The target is a bacterial protein containing an integrase DNA-binding domain, and the sequence used here may be only one domain of it. The binder is a nanobody (VHH) of 114 residues.

Target sequence: MALTAKRIETAKSQDKMYRITDSDGLCLEVPPKGKKRWRFRYIFAGKRGMLSLGTYPEISLQEVERKETTFVSWLPRG

Starting nanobody sequence: QVQLQESGGGLVQAGGSLRLSCAASGSISSIEQAGWYRQAPGKQREFVAISLEFFNIYAGSVKGRFTISRDNAKNTVYLQMNSLEPEDTAVYYCNVDTKDADYWGQGTQVTVSA

Structure prediction before any mutation:
Amino acid sequence: MALTAKRIETAKSQDKMYRITDSDGLCLEVPPKGKKRWRFRYIFAGKRGMLSLGTYPEISLQEVERKETTFVSWLPRG
Amino acid sequence: QVQLQESGGGLVQAGGSLRLSCAASGSISSIEQAGWYRQAPGKQREFVAISLEFFNIYAGSVKGRFTISRDNAKNTVYLQMNSLEPEDTAVYYCNVDTKDADYWGQGTQVTVSA
Repeated sequence: MALTAKRIETAKSQDKMYRITDSDGLCLEVPPKGKKRWRFRYIFAGKRGMLSLGTYPEISLQEVERKETTFVSWLPRG
Repeated sequence: QVQLQESGGGLVQAGGSLRLSCAASGSISSIEQAGWYRQAPGKQREFVAISLEFFNIYAGSVKGRFTISRDNAKNTVYLQMNSLEPEDTAVYYCNVDTKDADYWGQGTQVTVSA
């Protein structure tokens, strides 16, 4: 399920942190308090890592997609 | 609230070295990601180095000359800058991400004279 601007804008805080995930590892992290954060799940040497790509709304969906593409180009080959 | 303070900037001759420090004050969760960015006059802020859990990433222009490191016990991030060139002149910003939030410093000026 793809992230949309409307879904991101209307996502509300809950008692616990949760994430709204796109199919390619990008997600929006919604904390119980504080700003929503862009996170990207990646795999390096068989291990899972997490990259922070900035906060919403300071970084728009379009902007974060560009940052994701740049990061993928920097990943060490496997 | 958490505050980041950069230090170690200044004026240095080309070929010289500087070590930048960025200390987090107050109560902070464990650092998950740390980075250094820079902005030269008239240019957009650019990535310099990022420290991730399993590896570090460097901009091509600084690779082999700069080393990012951190001391998690002191909540401090470092950038060792060697073989400095005039093109490295910029305001350097530190960034720290924890499980709870992200933080930015106010910047420290680095000036490399020919």

The site has a polar part, around target R37, R39 and S52, and a hydrophobic part, formed by target Y42, F44, L51, F71, W74, L75 and P76. At the start, the nanobody's CDR1 and CDR3 loops meet the polar part, while CDR2 and framework F47 cover the hydrophobic part. Residues are numbered sequentially along each chain, without an antibody numbering scheme.

All structures and outcomes described here are computed predictions, plausible but untested by experiment. Each variant is compared with the parent sequence, the best design up to that point, and its replacements are carried forward only if it improves on that parent.

In the K99R variant, predicted recognition of the target is intact. This CDR3 residue hydrogen-bonds to target R37 through its backbone, both before and after the replacement. A main-chain bond asks little of the side chain, which may explain why lysine and arginine are interchangeable. The parent keeps K99.

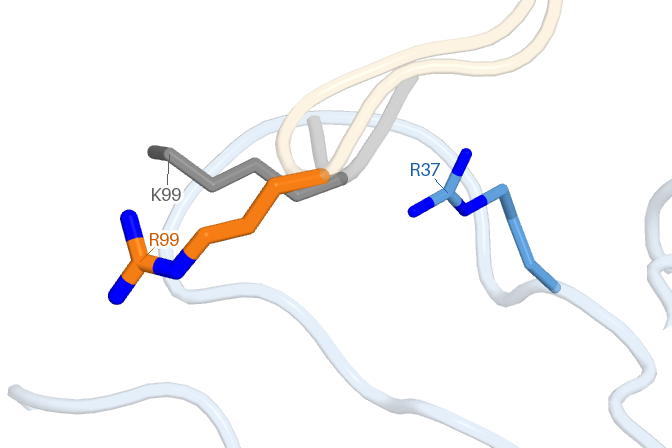
K99R beside target R37, with the old side chain in gray, the new one in orange and the target in blue. Throughout, dashed lines are the polar contacts of just the one model drawn; the text goes by what most predictions agree on, which may be fewer bonds.

Together, F54I and D97E are predicted to hurt binding. In the parent, F54 of CDR2 rests against target F44 and K47, while D97 of CDR3 forms a salt bridge with target R37 and a hydrogen bond to target S52. Isoleucine lacks the flat ring, and glutamate carries its charge one carbon farther out. Either could disturb the fit, but the variant has no reliable pose and the two effects cannot be separated.

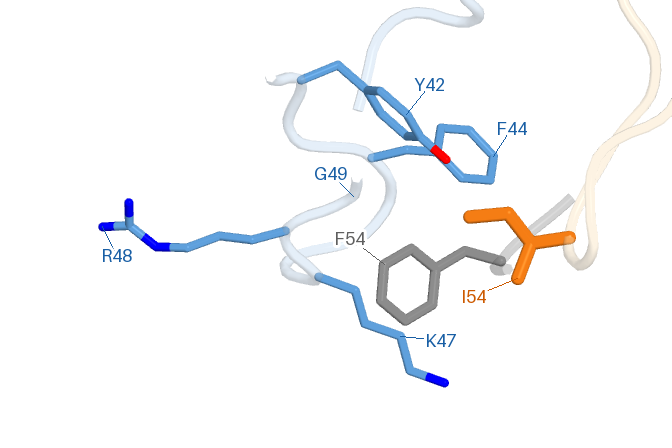
F54I with target Y42, F44, K47, R48 and G49.

F55Y gives what is probably a worse binder. F55, in CDR2, lies among target Y42, F44, L75 and P76. Tyrosine adds a hydroxyl, which is costly to bury without a hydrogen-bonding partner. This parent may not position the ring to find one, although the variant's placement is too uncertain to tell. F55 stays.

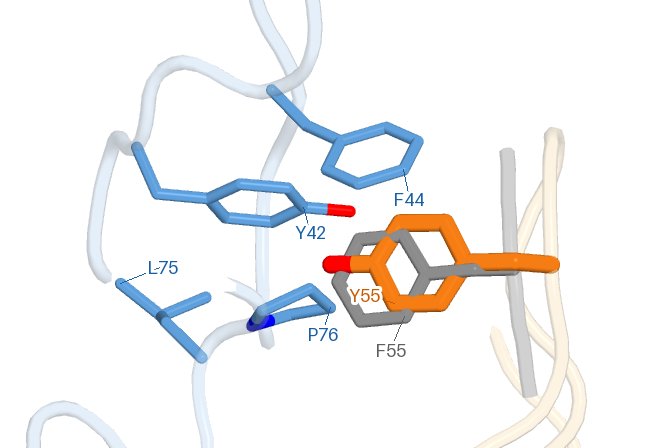
F55Y, with the variant laid onto the parent's pose, among target Y42, F44, L75 and P76.

With D100Q, the modelled interaction is undisturbed. Aspartate and glutamine at this CDR3 position both only graze target R37. The negative charge evidently contributes little despite the nearby arginine, and the parent is unchanged.

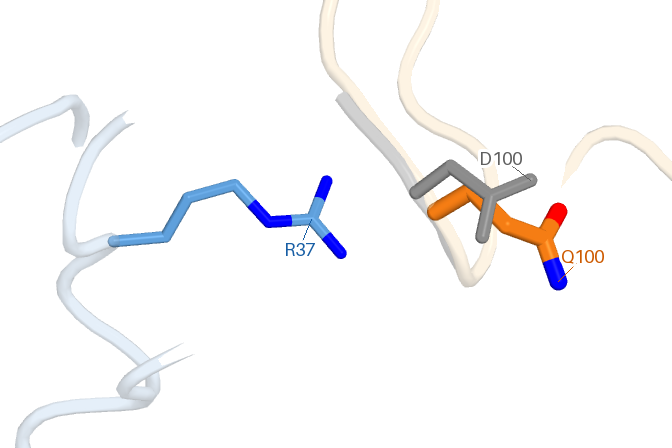
D100Q near target R37.

In the E32Q variant, computed recognition is about the same. E32, in CDR1, forms a salt bridge with target R39, which neutral glutamine cannot reproduce. The variant's own contacts are uncertain, but the outcome suggests that this ion pair is dispensable, perhaps because water competes for both charges.

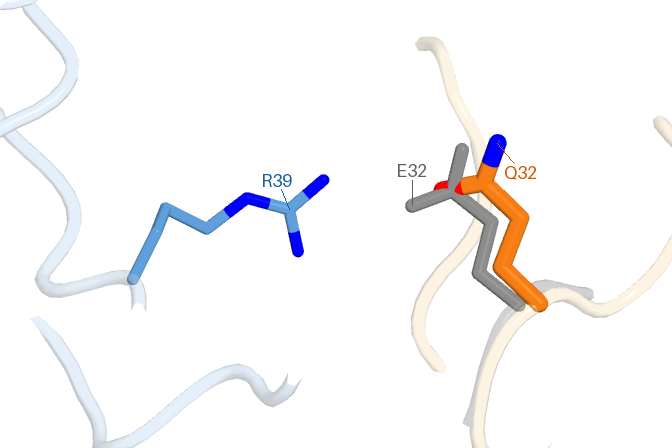
E32Q beside target R39.

The I57G replacement is expected to weaken binding. I57, in CDR2, presses against the rings of target F71 and W74. Glycine removes that hydrophobic side chain and makes the backbone more flexible. Both are plausible costs, though the model cannot place the variant with confidence.

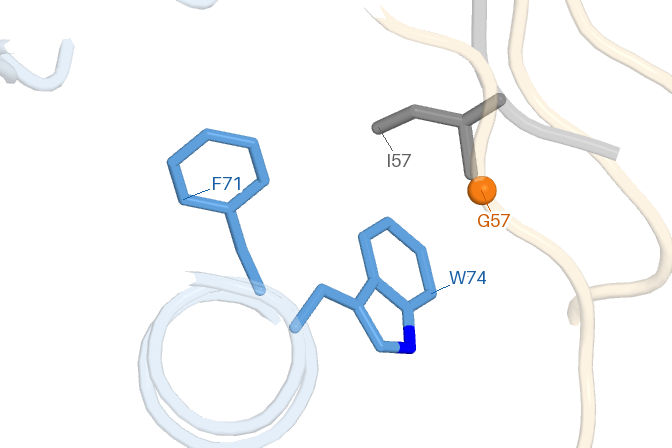
I57G with target F71 and W74.

A101Y probably makes a poorer binder. The small CDR3 alanine lies at the fringe of the interface, just within reach of target R37. A tyrosine ring might crowd this edge or alter the loop, but no dependable pose is available to show the cause.

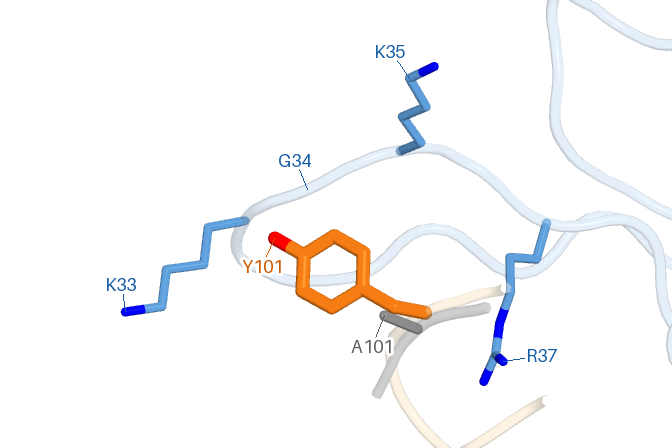
A101Y, with the variant laid onto the parent's pose, near target K33, G34, K35 and R37.

Due to L52Y, the predicted interaction is undermined. L52, in CDR2, sits against target L51 and F71. The variant's pose is unresolved, but a reasonable inference is that the longer, rigid tyrosine needs more room than this position offers.

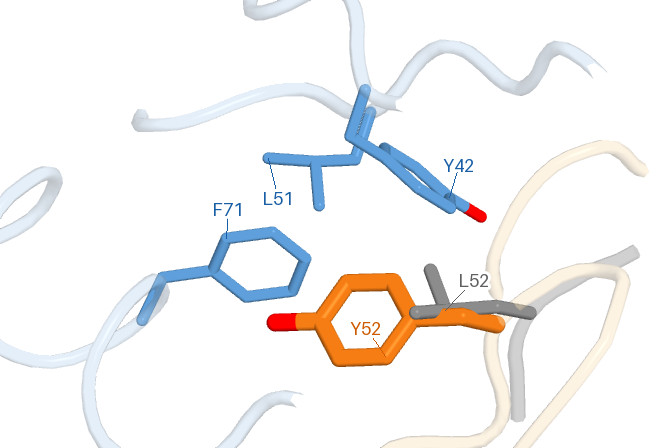
L52Y with target Y42, L51 and F71.

In the K99N variant, predicted recognition is preserved. Asparagine is shorter than lysine and uncharged, yet has the same backbone with which to reach target R37. Whether that bond survives is uncertain. Taken with K99R, the result suggests that neither length nor positive charge matters much here.

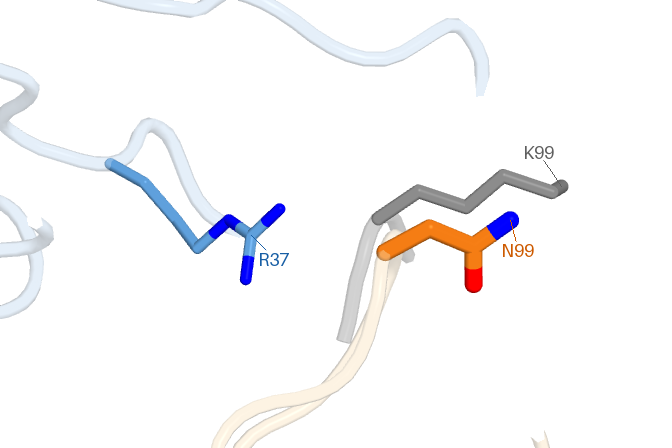
K99N beside target R37.

The combination of F54Q and F55Y is predicted to impair binding. Both replacements add polarity where the CDR2 phenylalanines meet the target, F54 at F44 and K47, and F55 at Y42, F44, L75 and P76. No reliable pose emerges. Because F55Y alone is already unfavorable in this parent, the result says little about glutamine at position 54.

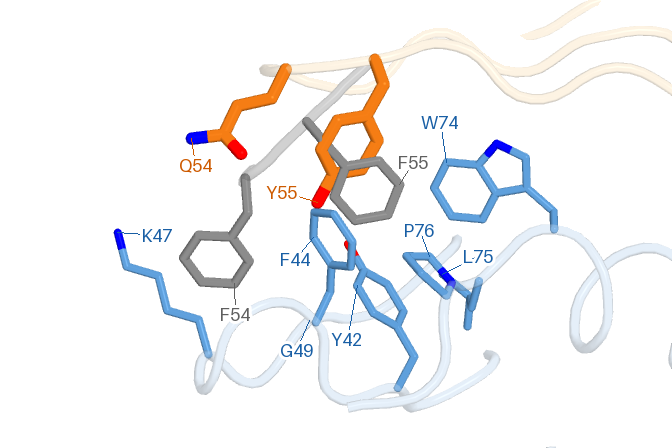
F54Q and F55Y with target Y42, F44, K47, G49, W74, L75 and P76.

F55G is likely to be a worse binder. Glycine leaves no side chain to fill the space among target Y42, F44, L75 and P76. The variant's contacts cannot be established, but the loss is consistent with a need for the aromatic ring. The starting design is still the parent.

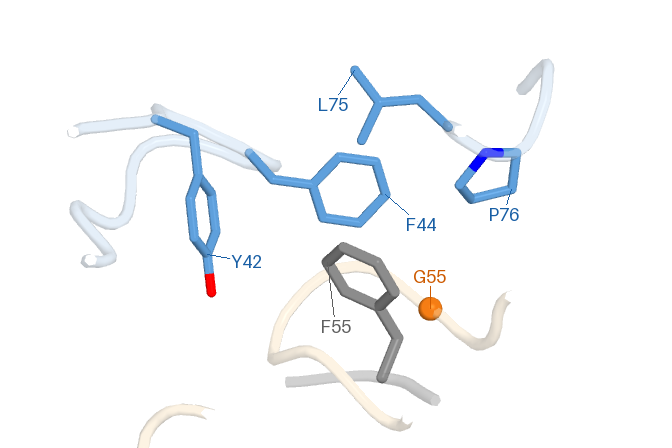
F55G among target Y42, F44, L75 and P76.

With N56D and D102S together, the modelled interaction is reinforced. Position 56, in CDR2, has no consistent target contact before or after, and position 102, in CDR3, only brushes target R37 and T55 in either form. The pair moves a negative charge from one loop to the other, but the contacts do not explain the gain, and neither replacement can take the credit alone. Both enter the parent sequence.

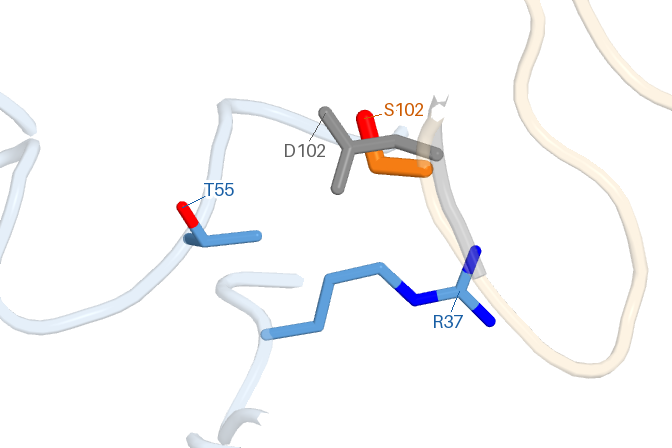
D102S near target R37 and T55.

In the Q33D variant, predicted recognition is far poorer. Q33, in CDR1, lies against target S52 and hydrogen-bonds to its backbone. Aspartate is shorter, is charged and lacks the amide that lets glutamine donate a hydrogen bond. The variant has no trustworthy pose, but the size of the loss suggests that glutamine's reach and chemistry matter. Q33 is retained.

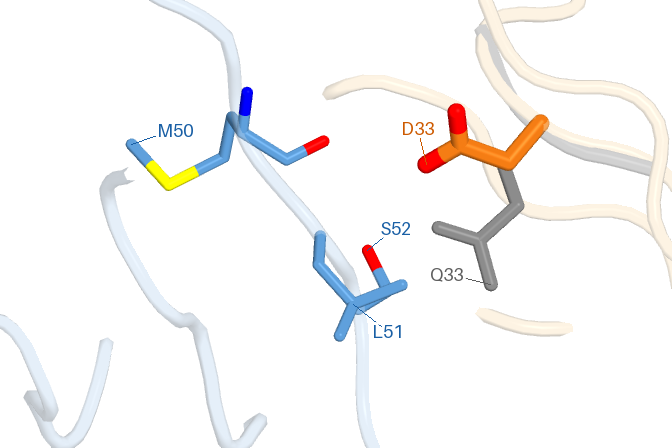
Q33D, with the variant laid onto the parent's pose, beside target M50, L51 and S52.

K99R, now made in the parent carrying D56 and S102, is again predicted to be neutral for binding. The backbone bond to target R37 persists. Elsewhere, framework Y37 and R45 come against target I59, framework Q44 bonds to target S60, and the salt bridge from binder E32 to target R39 disappears. These exchanges bring no net benefit, so K99 stays.

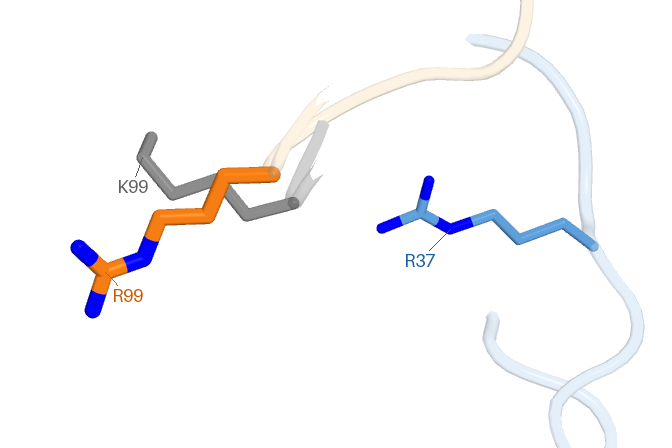
K99R beside target R37, in the parent carrying D56 and S102.

L52A yields what is probably a better binder. Leucine rests on target L51 and F71, whereas alanine hardly reaches L51, and the nanobody shifts its pose. Framework Y37 gains packing on target I59 and a hydrogen bond to the backbone of target G54, and framework Q44 bonds to target S60. In exchange, binder E32 loses target R39, F47 loses target W74, and F55 loses target P76. The smaller side chain may let the nanobody settle more favorably, which would also fit the result with tyrosine. A52 is carried forward.

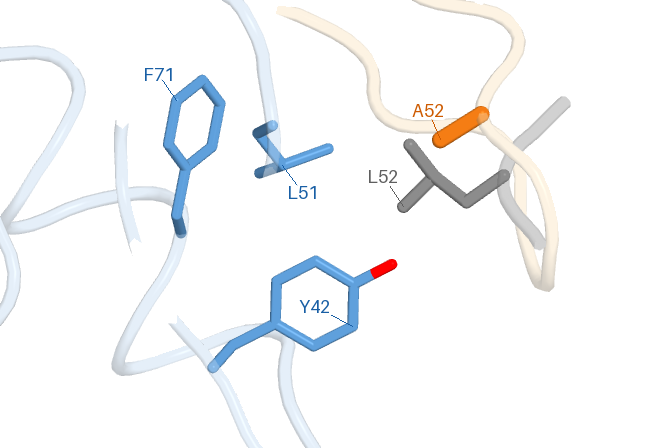
L52A with target Y42, L51 and F71.

With F54T and D56Y, the computed interaction is essentially unchanged. In this parent, F54 contacts target Y42, F44 and K47, and threonine keeps only the contact with F44. D56 lightly touches target W74, while tyrosine finds no lasting partner, and binder I57 gains packing on W74. The ring at position 54 appears dispensable in this combination, though the replacements could be offsetting each other. Neither is kept.

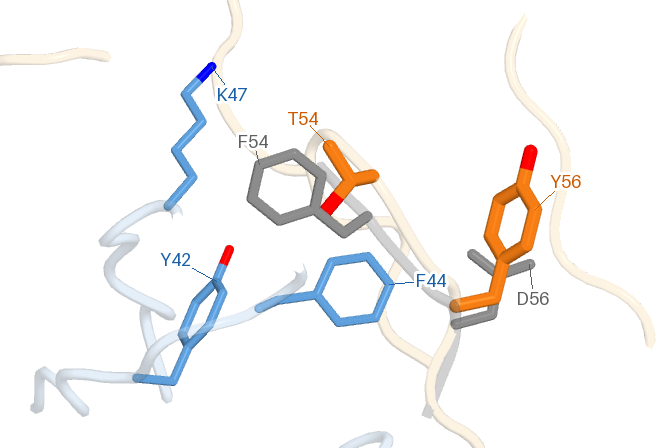
The F54T and D56Y variant near target Y42, F44 and K47.

In the F55Y variant of this parent, predicted recognition is better. Tyrosine retains phenylalanine's packing on target Y42, F44, W74 and L75, adds target K47, and hydrogen-bonds to the backbone of target F44. The backbones of binder A52 and F54 also gain bonds to target R77. Binder F47 moves from target K67 to T70, and binder F54 gives up target F44.

The same replacement is unfavorable in the starting design. The likely difference is that the pose adopted after L52A offers the hydroxyl a partner, although N56D and D102S also distinguish the two parents. The value of a replacement can thus depend on the rest of the sequence. Y55 joins the parent.

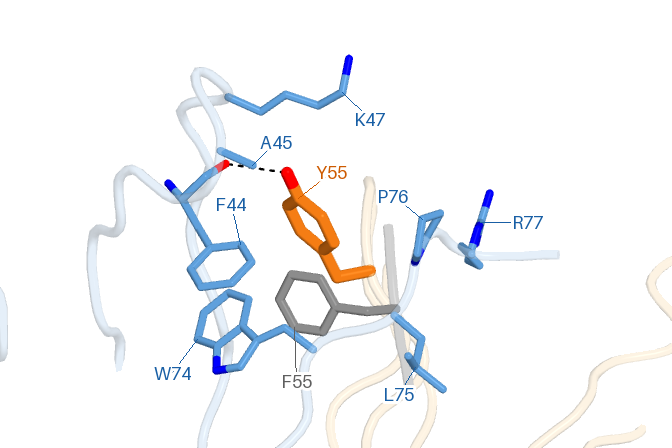
F55Y with target F44, A45, K47, W74, L75, P76 and R77.

The D97G replacement is predicted to hurt binding severely. Glycine gives up the salt bridge to target R37 and both the hydrogen bond and the packing at target S52. Farther away, binder A52 and F54 lose their bonds to target R77, and F47 loses target T70. New contacts from binder Q33 to target L51 and from Y37 to the backbone of target L53 do not compensate. D97 appears to anchor the whole arrangement, and it stays.

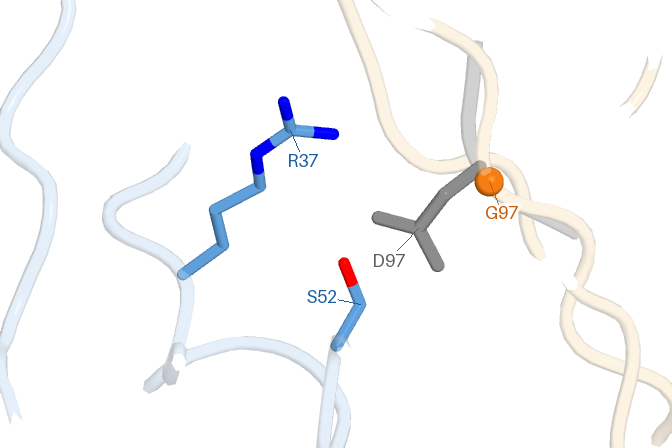
D97G with target R37 and S52.

A52L, which restores the original leucine, probably makes a much worse binder. Leucine regains packing on target L51 and the pose shifts, returning binder F47 to target W74 at the expense of T70. The backbone bonds from positions 52 and 54 to target R77 are lost, as is the contact between binder F54 and target K47. Bulk at position 52 seems incompatible with the more favorable pose, so alanine remains.

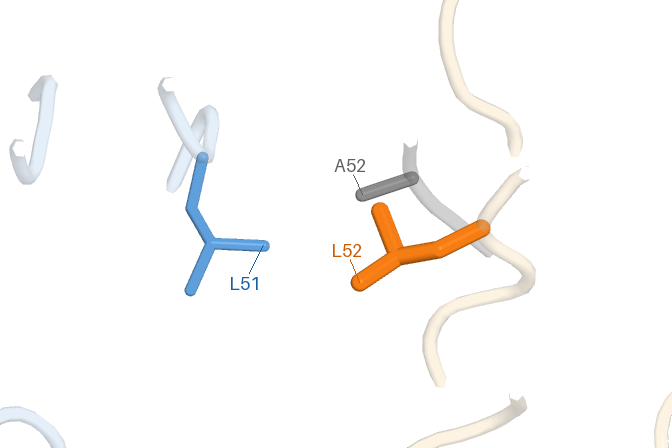
A52L beside target L51.

The best design overall carries L52A, F55Y, N56D and D102S. It is predicted to bind far better than the starting design, with moderate confidence in the modelled interface.

Final nanobody sequence: QVQLQESGGGLVQAGGSLRLSCAASGSISSIEQAGWYRQAPGKQREFVAISAEFYDIYAGSVKGRFTISRDNAKNTVYLQMNSLEPEDTAVYYCNVDTKDASYWGQGTQVTVSA

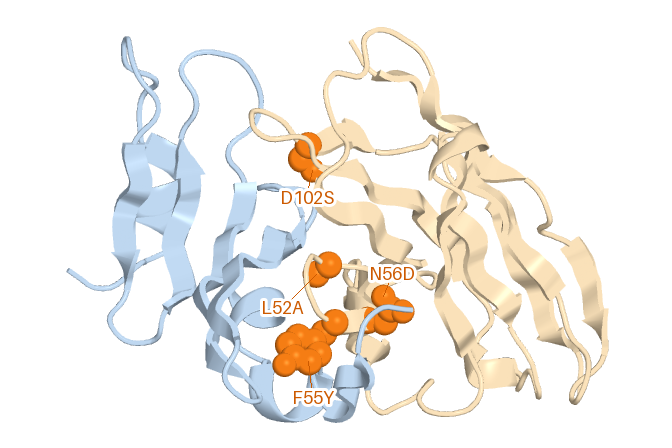
The final complex, with the target in pale blue, the binder in pale orange and the side chains that differ from the start as orange spheres.

On the polar side of this target, the predictions favor a glutamine at binder position 33 to meet the backbone of target S52, and an aspartate at 97 to engage target R37 and S52. Binder T98, K99 and A101 reach R37 through their backbones. Positions 99 and 100 tolerate the polar replacements tried, and the charge at 32 appears optional.

On the hydrophobic side, the predictions favor a nonpolar side chain such as isoleucine at 57, against target L51, F71 and W74, and an aromatic ring at 55, against target Y42, F44, W74 and L75. Position 52 is best kept small, and with alanine there, tyrosine is preferred at 55. In that modelled arrangement, the backbones of binder residues 52, 54, 56, 58 and 60 bond along the target's C-terminal stretch from T70 to R77. Binder Y37, R45 and W104 cover target I59, although they have not been varied. D56 and S102 are supported only as a pair.

The predictions argue against leucine or tyrosine at 52, tyrosine at 101, aspartate at 33, and glycine at 55, 57 or 97. They also favor adding a polar group to the hydrophobic patch only where the pose gives it a hydrogen-bonding partner.